# Reading a minibinder interface against a BrnT family toxin

The target is a BrnT family toxin from the Telluria group, possibly a single domain of it: MVITFDPKKDKLNQRKHGISLSAASAFDWDNAVIWTDQRYHYSELRECALGSIADRLYFLVFVDEHFAMRVISLREASRSEVKRYAFEKT

The starting binder is a 91-residue helical miniprotein: MEVTFQDLKDLIRLVGAEGILKFFESEEGDEFLKKLIKNYAKENGKELSDEDVEEYFKEFNDFIQVAESFKPSANELIEYFEKMLKAVVKQ

Backbone model:
Amino acid sequence: MVITFDPKKDKLNQRKHGISLSAASAFDWDNAVIWTDQRYHYSELRECALGSIADRLYFLVFVDEHFAMRVISLREASRSEVKRYAFEKT
Amino acid sequence: MEVTFQDLKDLIRLVGAEGILKFFESEEGDEFLKKLIKNYAKENGKELSDEDVEEYFKEFNDFIQVAESFKPSANELIEYFEKMLKAVVKQ
């Protein structure tokens, strides 16, 4: 899977969350919970995903650009998001 | 000192939408948002631990990182922050 991102957003993501957006290349899509981000009115669709990288659960915001995924934000899942993931998988 | 939702609104109107989003990319902006979350909850009868504040803060940071790309107006930003703050006390 091809990952793209804005270097400025990557630098911010590293400062705010301690992880590079490039880590999305290791995201476990096979076991992910995915939904359209409906929190706000966007000019283009934003997708959200909960899934693991190694043995930790992450929250990912991205745009599907056909042959590439443009990653906007990546961070460890919140406690409520961990509960959501667990619920969806049972 | 306490940070209120009115303080946020006044700041957004002073520095504009682009200015406030840039402010929230900084460590000072992080502190402002955490104080705002904690104080807003307290004003609405909900005492948040520091850990709870950090959890809600993660969601505010996601919005800040996304918001630049759709260029909201100052009024739209105020509405979005109000919605997020109300979600903190919804329970």

The target site includes a helical stretch (K8, K9, L12, N13, R15, K16, H17), strand residues (F59, V61, R70, I72, S73, R75), a loop (R39, Y40, H41, Y42, R46) and the region around S78 and R79. The binder meets it mainly through helix 4. All structures and outcomes here are computed, not measured in an assay.

Mutations are always in the binder, and each design is compared with the parent sequence, meaning the best one so far.

## 1. D30E+F70I

D30 in helix 3 forms salt bridges with target R15 and K16, and F70 in helix 4 rests on target Y42. Taken together, the mutations appear to disfavor binding in the prediction. No reliable pose emerges, and either the longer acid or the lost aromatic ring could be responsible.

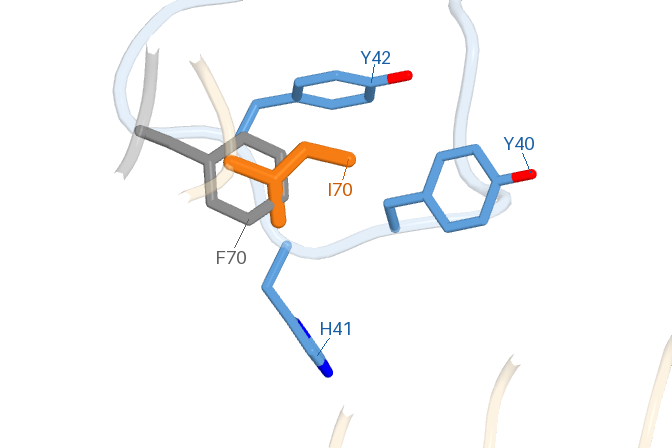
F70I near target Y40, H41 and Y42, with the old side chain gray, the new one orange and target residues blue. Dashes in these pictures mark polar contacts in a single prediction; a bond that most other predictions lack is treated as absent in the text.

## 2. E25H+E27Y+E55L+E68F

E25 in helix 2 touches target L12 and R15, while E27 only grazes R15. In helix 4, E55 lies against target S78 and R79, and E68 pairs with K8 and K9. The mutant is predicted to be affinity-reducing. Its placement is uncertain, plausibly because so much negative charge is removed opposite a basic surface.

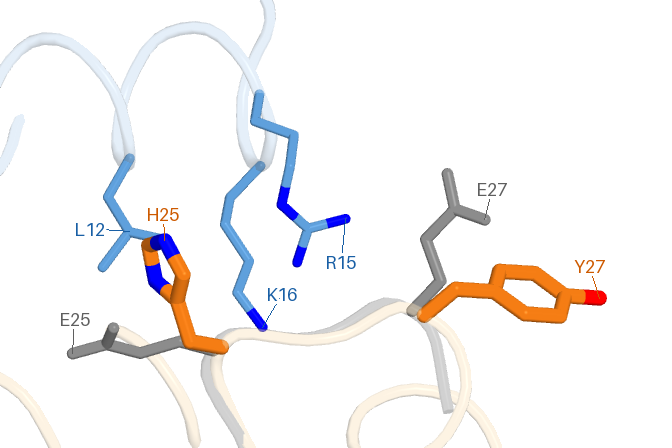
E25H+E27Y laid onto the earlier pose, near target L12, R15 and K16.

## 3. V66I

V66 in helix 4 sits against target Y42. The variant is predicted to associate about as readily as the parent sequence. Isoleucine also reaches target Y40, V61 and I72, so there seems to be room for an extra methyl group, but the added contact brings no clear gain. Valine stays.

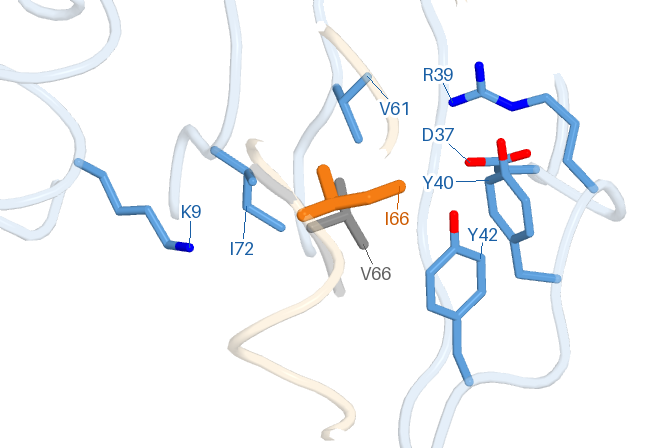
V66I among target Y40, Y42, V61 and I72.

## 4. E55Y

E55 leans on target S78 and R79 and hydrogen-bonds to the R79 backbone. The E55Y form is predicted to grip the target less tightly. It has no dependable pose. A bulky, neutral ring is probably a poor substitute for a carboxylate beside an arginine and its backbone NH.

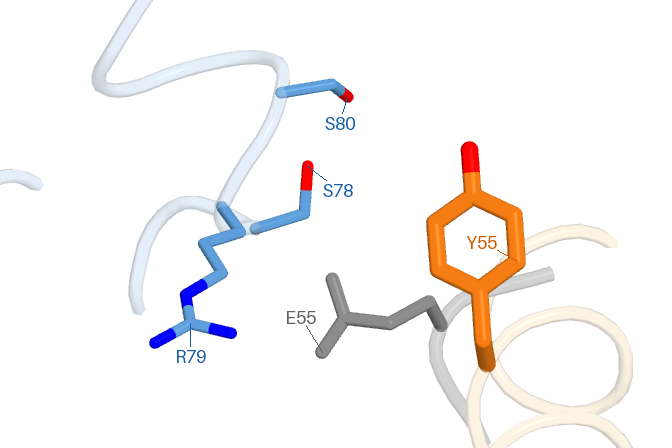
E55Y beside target S78, R79 and S80.

## 5. E27D+V66H+F70N+M84W

V66 and F70 both cover target Y42, E27 skims R15, and M84 in helix 5 has no steady partner. As a set, these mutations appear to disfavor binding in the model. The complex is poorly defined. Making both Y42 neighbors polar is one possible cause, though nothing isolates it.

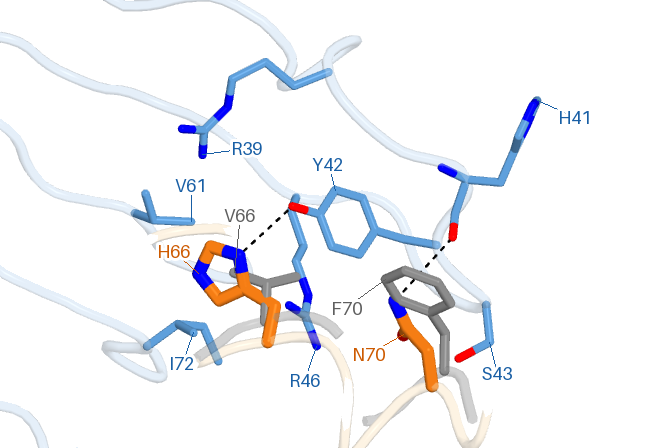
V66H+F70N near target Y42, R46, V61 and I72.

## 6. S26T+E51D+F63M+Y80K

F63 in helix 4 and Y80 in helix 5 press on target Y40. Loop residue S26 brushes target R15, and E51 in helix 4 brushes R79. The prediction classes this mutant as affinity-reducing, without settling on a pose. Both rings against Y40 are gone and a positive charge is added, either of which could hurt.

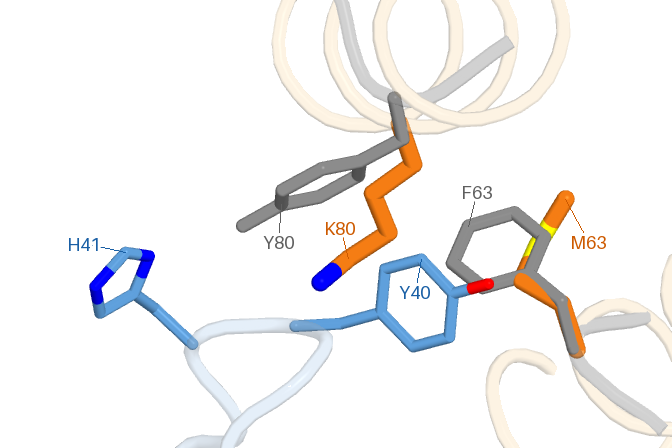
Y80K+F63M near target Y40 and H41.

## 7. E25H+D52K+V66M+E68K

Binder D52 in helix 4 pairs with target R79, and E68 with K8 and K9. E25 and V66 touch target L12 and Y42, respectively. This variant is expected to associate less readily than the parent sequence. It cannot be placed with confidence, and repulsion between the new lysines and the basic target is a reasonable suspect.

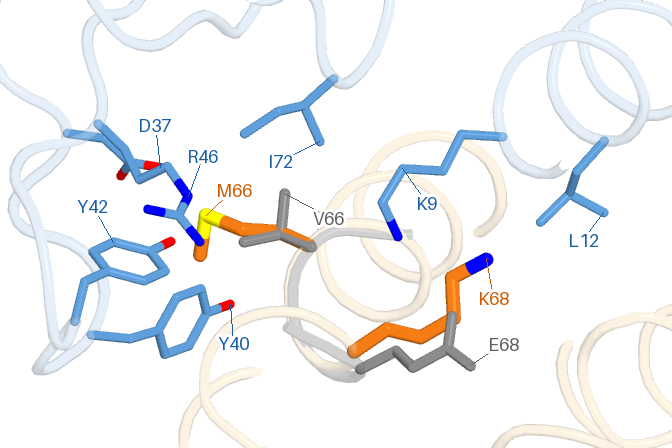
V66M+E68K laid onto the earlier pose, near target K9, Y40, Y42 and I72.

## 8. E27D+V66E

E27 is marginal to target R15, while V66 contacts Y42. This form is predicted to hold the target less tightly, and no convincing complex forms. Burying a carboxylate in the greasy patch around Y42 is the likelier problem, although E27D is never tested alone.

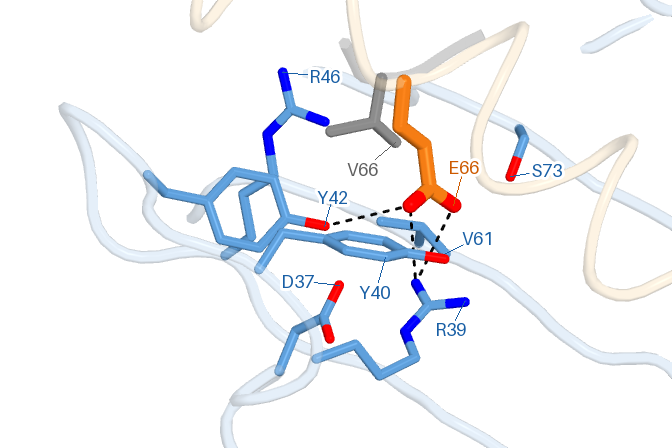
V66E near target D37, Y40, Y42 and V61.

## 9. E25K+E59Q+F63Y+Y80F

E25 lies by target L12 and R15, F63 and Y80 touch target Y40, and E59 in helix 4 has no lasting contact. Together, the mutations appear to disfavor binding in the calculation. The pose is unresolved. Lost negative charge or the relocated hydroxyl near Y40 might explain it.

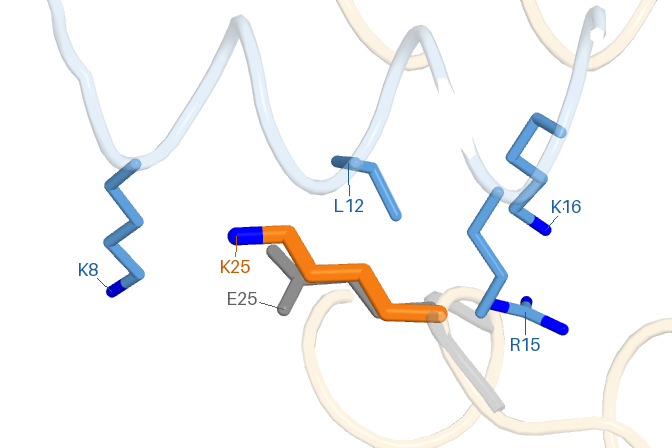
E25K laid onto the earlier pose, near target K8, L12, R15 and K16.

## 10. K58Q+D62P+S69E+M84E

In helix 4, K58 skirts target R75 through S78, D62 pairs with R75, and S69 hydrogen-bonds to R46. M84 has no regular partner. The mutant is computed to be affinity-neutral, so the parent sequence stays.

The pose shifts. Q58 hydrogen-bonds to target H17 and R75, and P62 rests on F59 and S73. E69 pairs with target K9 and R70, though close to the acidic E44, and E84 pairs with R39. Binder Q65 trades target N13 for S73, and V66 trades Y42 for R46. The new salt bridges may offset what is lost.

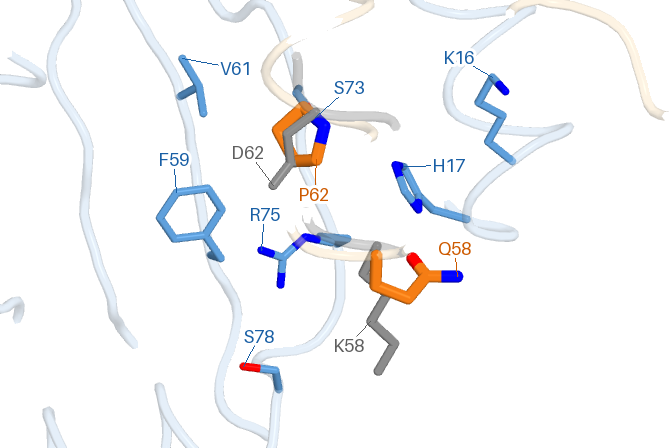
D62P+K58Q near target H17, F59, S73 and R75.

## 11. E25S+F63L+Q65M+V66I

E25 touches target L12 and R15, F63 touches Y40, and V66 touches Y42. Q65 in helix 4 lies on target L12 and hydrogen-bonds to N13 and, through backbone, K9. The variant is predicted to associate more readily and becomes the parent sequence.

S25 and L63 keep their predecessors' contacts. M65 loses the N13 hydrogen bond but nestles among target K9, L12, N13 and S73, while I66 spans Y40, Y42 and I72. Binder N61 and D62 gain packing on target H17 and R39, respectively, and Y80 bonds to the H41 backbone. Fuller nonpolar packing is a likely reason, but V66I alone was neutral and the other mutations cannot be separated.

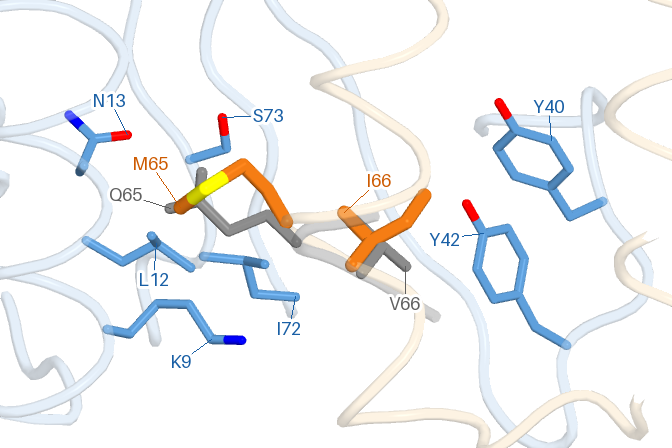
Q65M+V66I against target K9, L12, N13, Y40, Y42, I72 and S73.

## 12. D30R

D30 still forms salt bridges with target R15 and K16. The D30R form is predicted to grip the target far less tightly. No trustworthy pose remains, presumably because arginine turns attraction into repulsion.

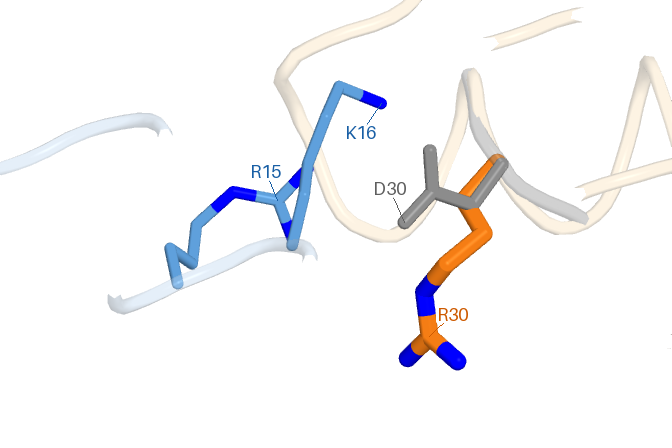
D30R laid onto the earlier pose, facing target R15 and K16.

## 13. E51K+M65F

E51 sits at the fringe of target R79, and M65 fits among K9, L12, N13 and S73. In the model, this pair appears to disfavor binding strongly and leaves the docking uncertain. Lysine could repel R79, or a rigid ring may not fit where flexible methionine does.

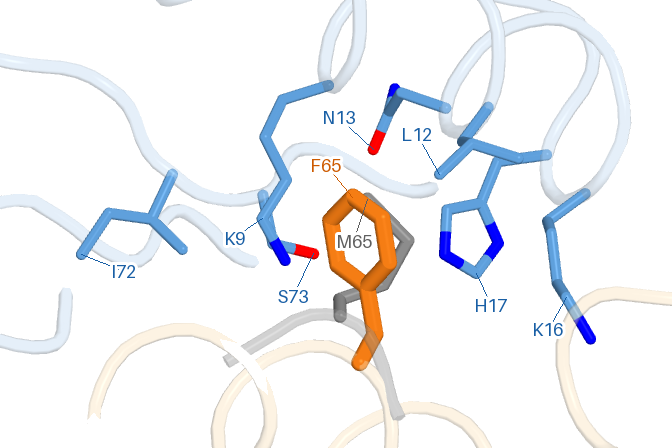
M65F near target K9, L12, N13 and S73.

## 14. E68V+M84W

E68 now pairs with target K9, and M84 just reaches Y40. The mutant is predicted to be strongly affinity-reducing, with no clear binding mode. Valine is nonpolar and a weaker helix former, while tryptophan may crowd Y40. Their effects cannot be told apart.

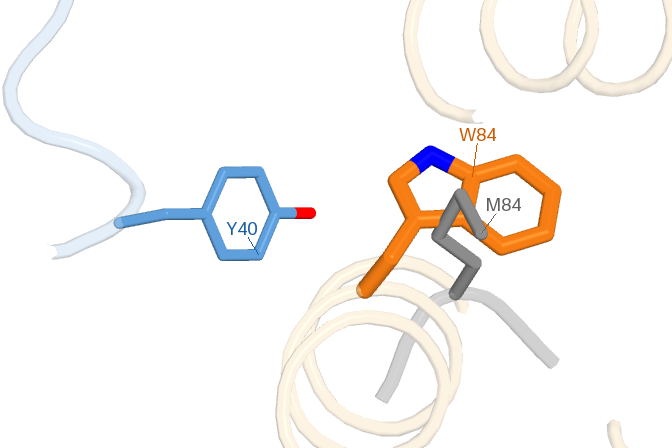
M84W beside target Y40.

## 15. S69E

S69 hydrogen-bonds to target R46. The variant is expected to associate more readily than the parent sequence and replaces it.

E69 forms salt bridges with target R46 and R70 and lies on I72. Binder S26 gains a backbone hydrogen bond to R15, while I66 loses contact with Y40 and I72. Glutamate probably helps by having the reach and charge to engage both arginines. Its benefit may have been masked by the accompanying mutations in design 10.

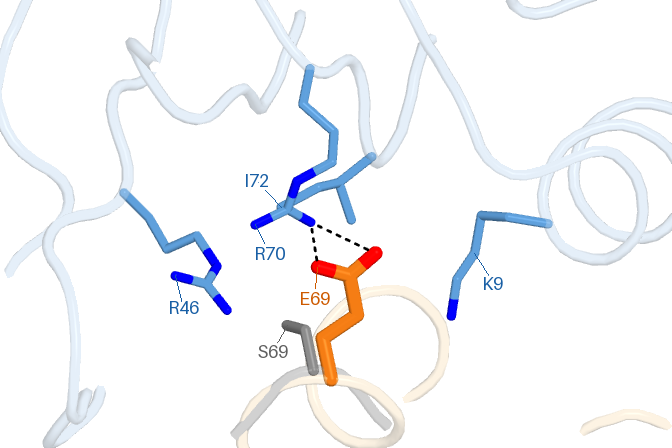
S69E near target K9, R46, R70 and I72.

## 16. E68S

E68 makes a salt bridge to target K9. The E68S form is predicted to grip the target about as tightly, and glutamate is retained. Serine hydrogen-bonds to K9 instead, suggesting that a polar contact is enough here. Charge loss at 68 alone therefore seems unlikely to explain design 14.

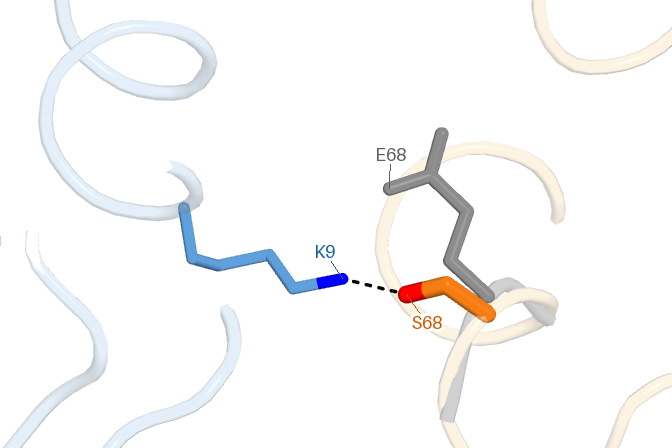
E68S beside target K9.

## 17. D30E+E69I

D30 pairs with target R15 and K16, and E69 with R46 and R70. Jointly, the mutations appear to disfavor binding sharply in the prediction, and no firm pose is found. Isoleucine cannot pair with the arginines, but D30E also featured in design 1 and may share the blame.

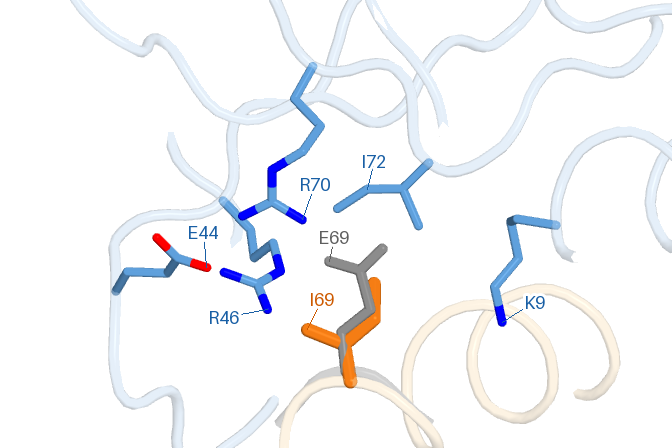
E69I near target R46, R70 and I72.

## 18. D62S

D62 forms salt bridges with target R39 and R75 and touches F59, with the acidic E81 nearby. The mutant is computed to be strongly affinity-reducing.

Serine hydrogen-bonds to target S73 and R75, and binder K58 and E59 gain bonds to R75 and S78, respectively. However, E55 loses its R79 salt bridge, N61 leaves H17, and M65 leaves S73. The acid seems to anchor this pose in a way hydrogen bonds cannot. D62P was tolerated in design 10, but with a shifted pose and new salt bridges elsewhere.

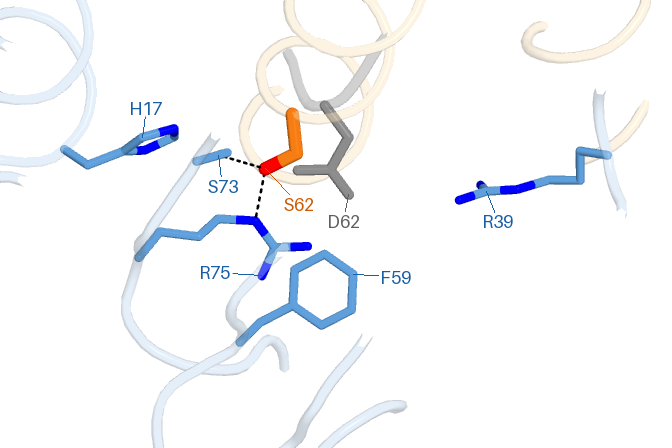
D62S near target R39, F59, S73 and R75.

## 19. S25E+E55D

S25 touches target L12 and makes a backbone hydrogen bond to R15. E55 lies on target S78 and R79, engaging both the charge and the backbone of R79. The variant is predicted to associate more readily than the parent sequence and is carried forward.

The restored E25 keeps the L12 contact without the R15 bond. D55 retains the S78 contact and both polar links to R79, and binder E51 now packs on R79. A closer fit there or the extra negative charge could be responsible.

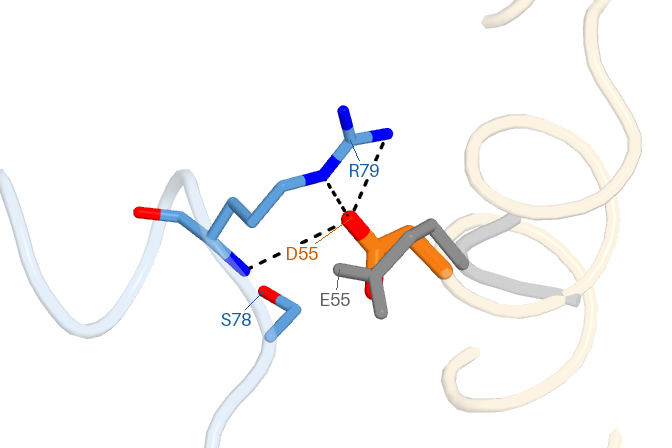
E55D beside target S78 and R79.

## What this target wants from a binder

Design 19 is the best overall, with a confidently modelled interface and predicted binding far better than the start. It carries E55D+F63L+Q65M+V66I+S69E: MEVTFQDLKDLIRLVGAEGILKFFESEEGDEFLKKLIKNYAKENGKELSDEDVEDYFKEFNDLIMIAEEFKPSANELIEYFEKMLKAVVKQ

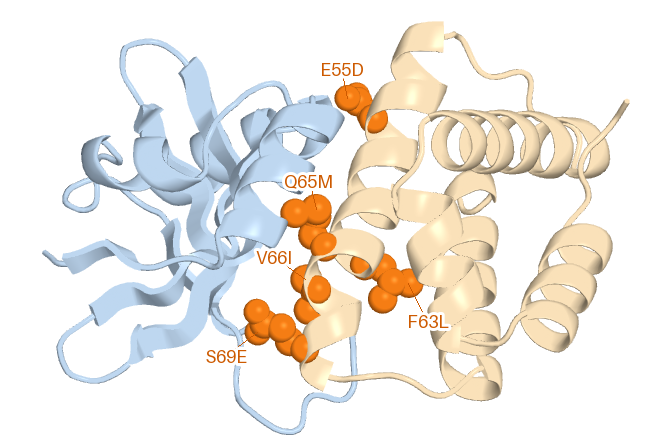
The final complex, with the target pale blue, the binder pale orange and side chains that differ from the start as orange spheres.

The predictions favor acids facing the target's basic residues. Binder D30 meets K16, D62 meets R39 and R75, E69 meets R46 and R70, and E51, D52 and D55 gather around R79. Single mutations support positions 30, 55, 62 and 69 most directly. At 68, either glutamate or serine serves target K9.

They also favor a nonpolar center, with flexible M65 along the target helix and L63, I66, F70 and Y80 around target Y40 and Y42. This evidence comes mostly from combined mutations.

The predictions argue against arginine at 30, tyrosine at 55 and serine at 62. Less directly, they discourage added lysines facing the target, polar residues at 66 and bulky rings at 65 or 84.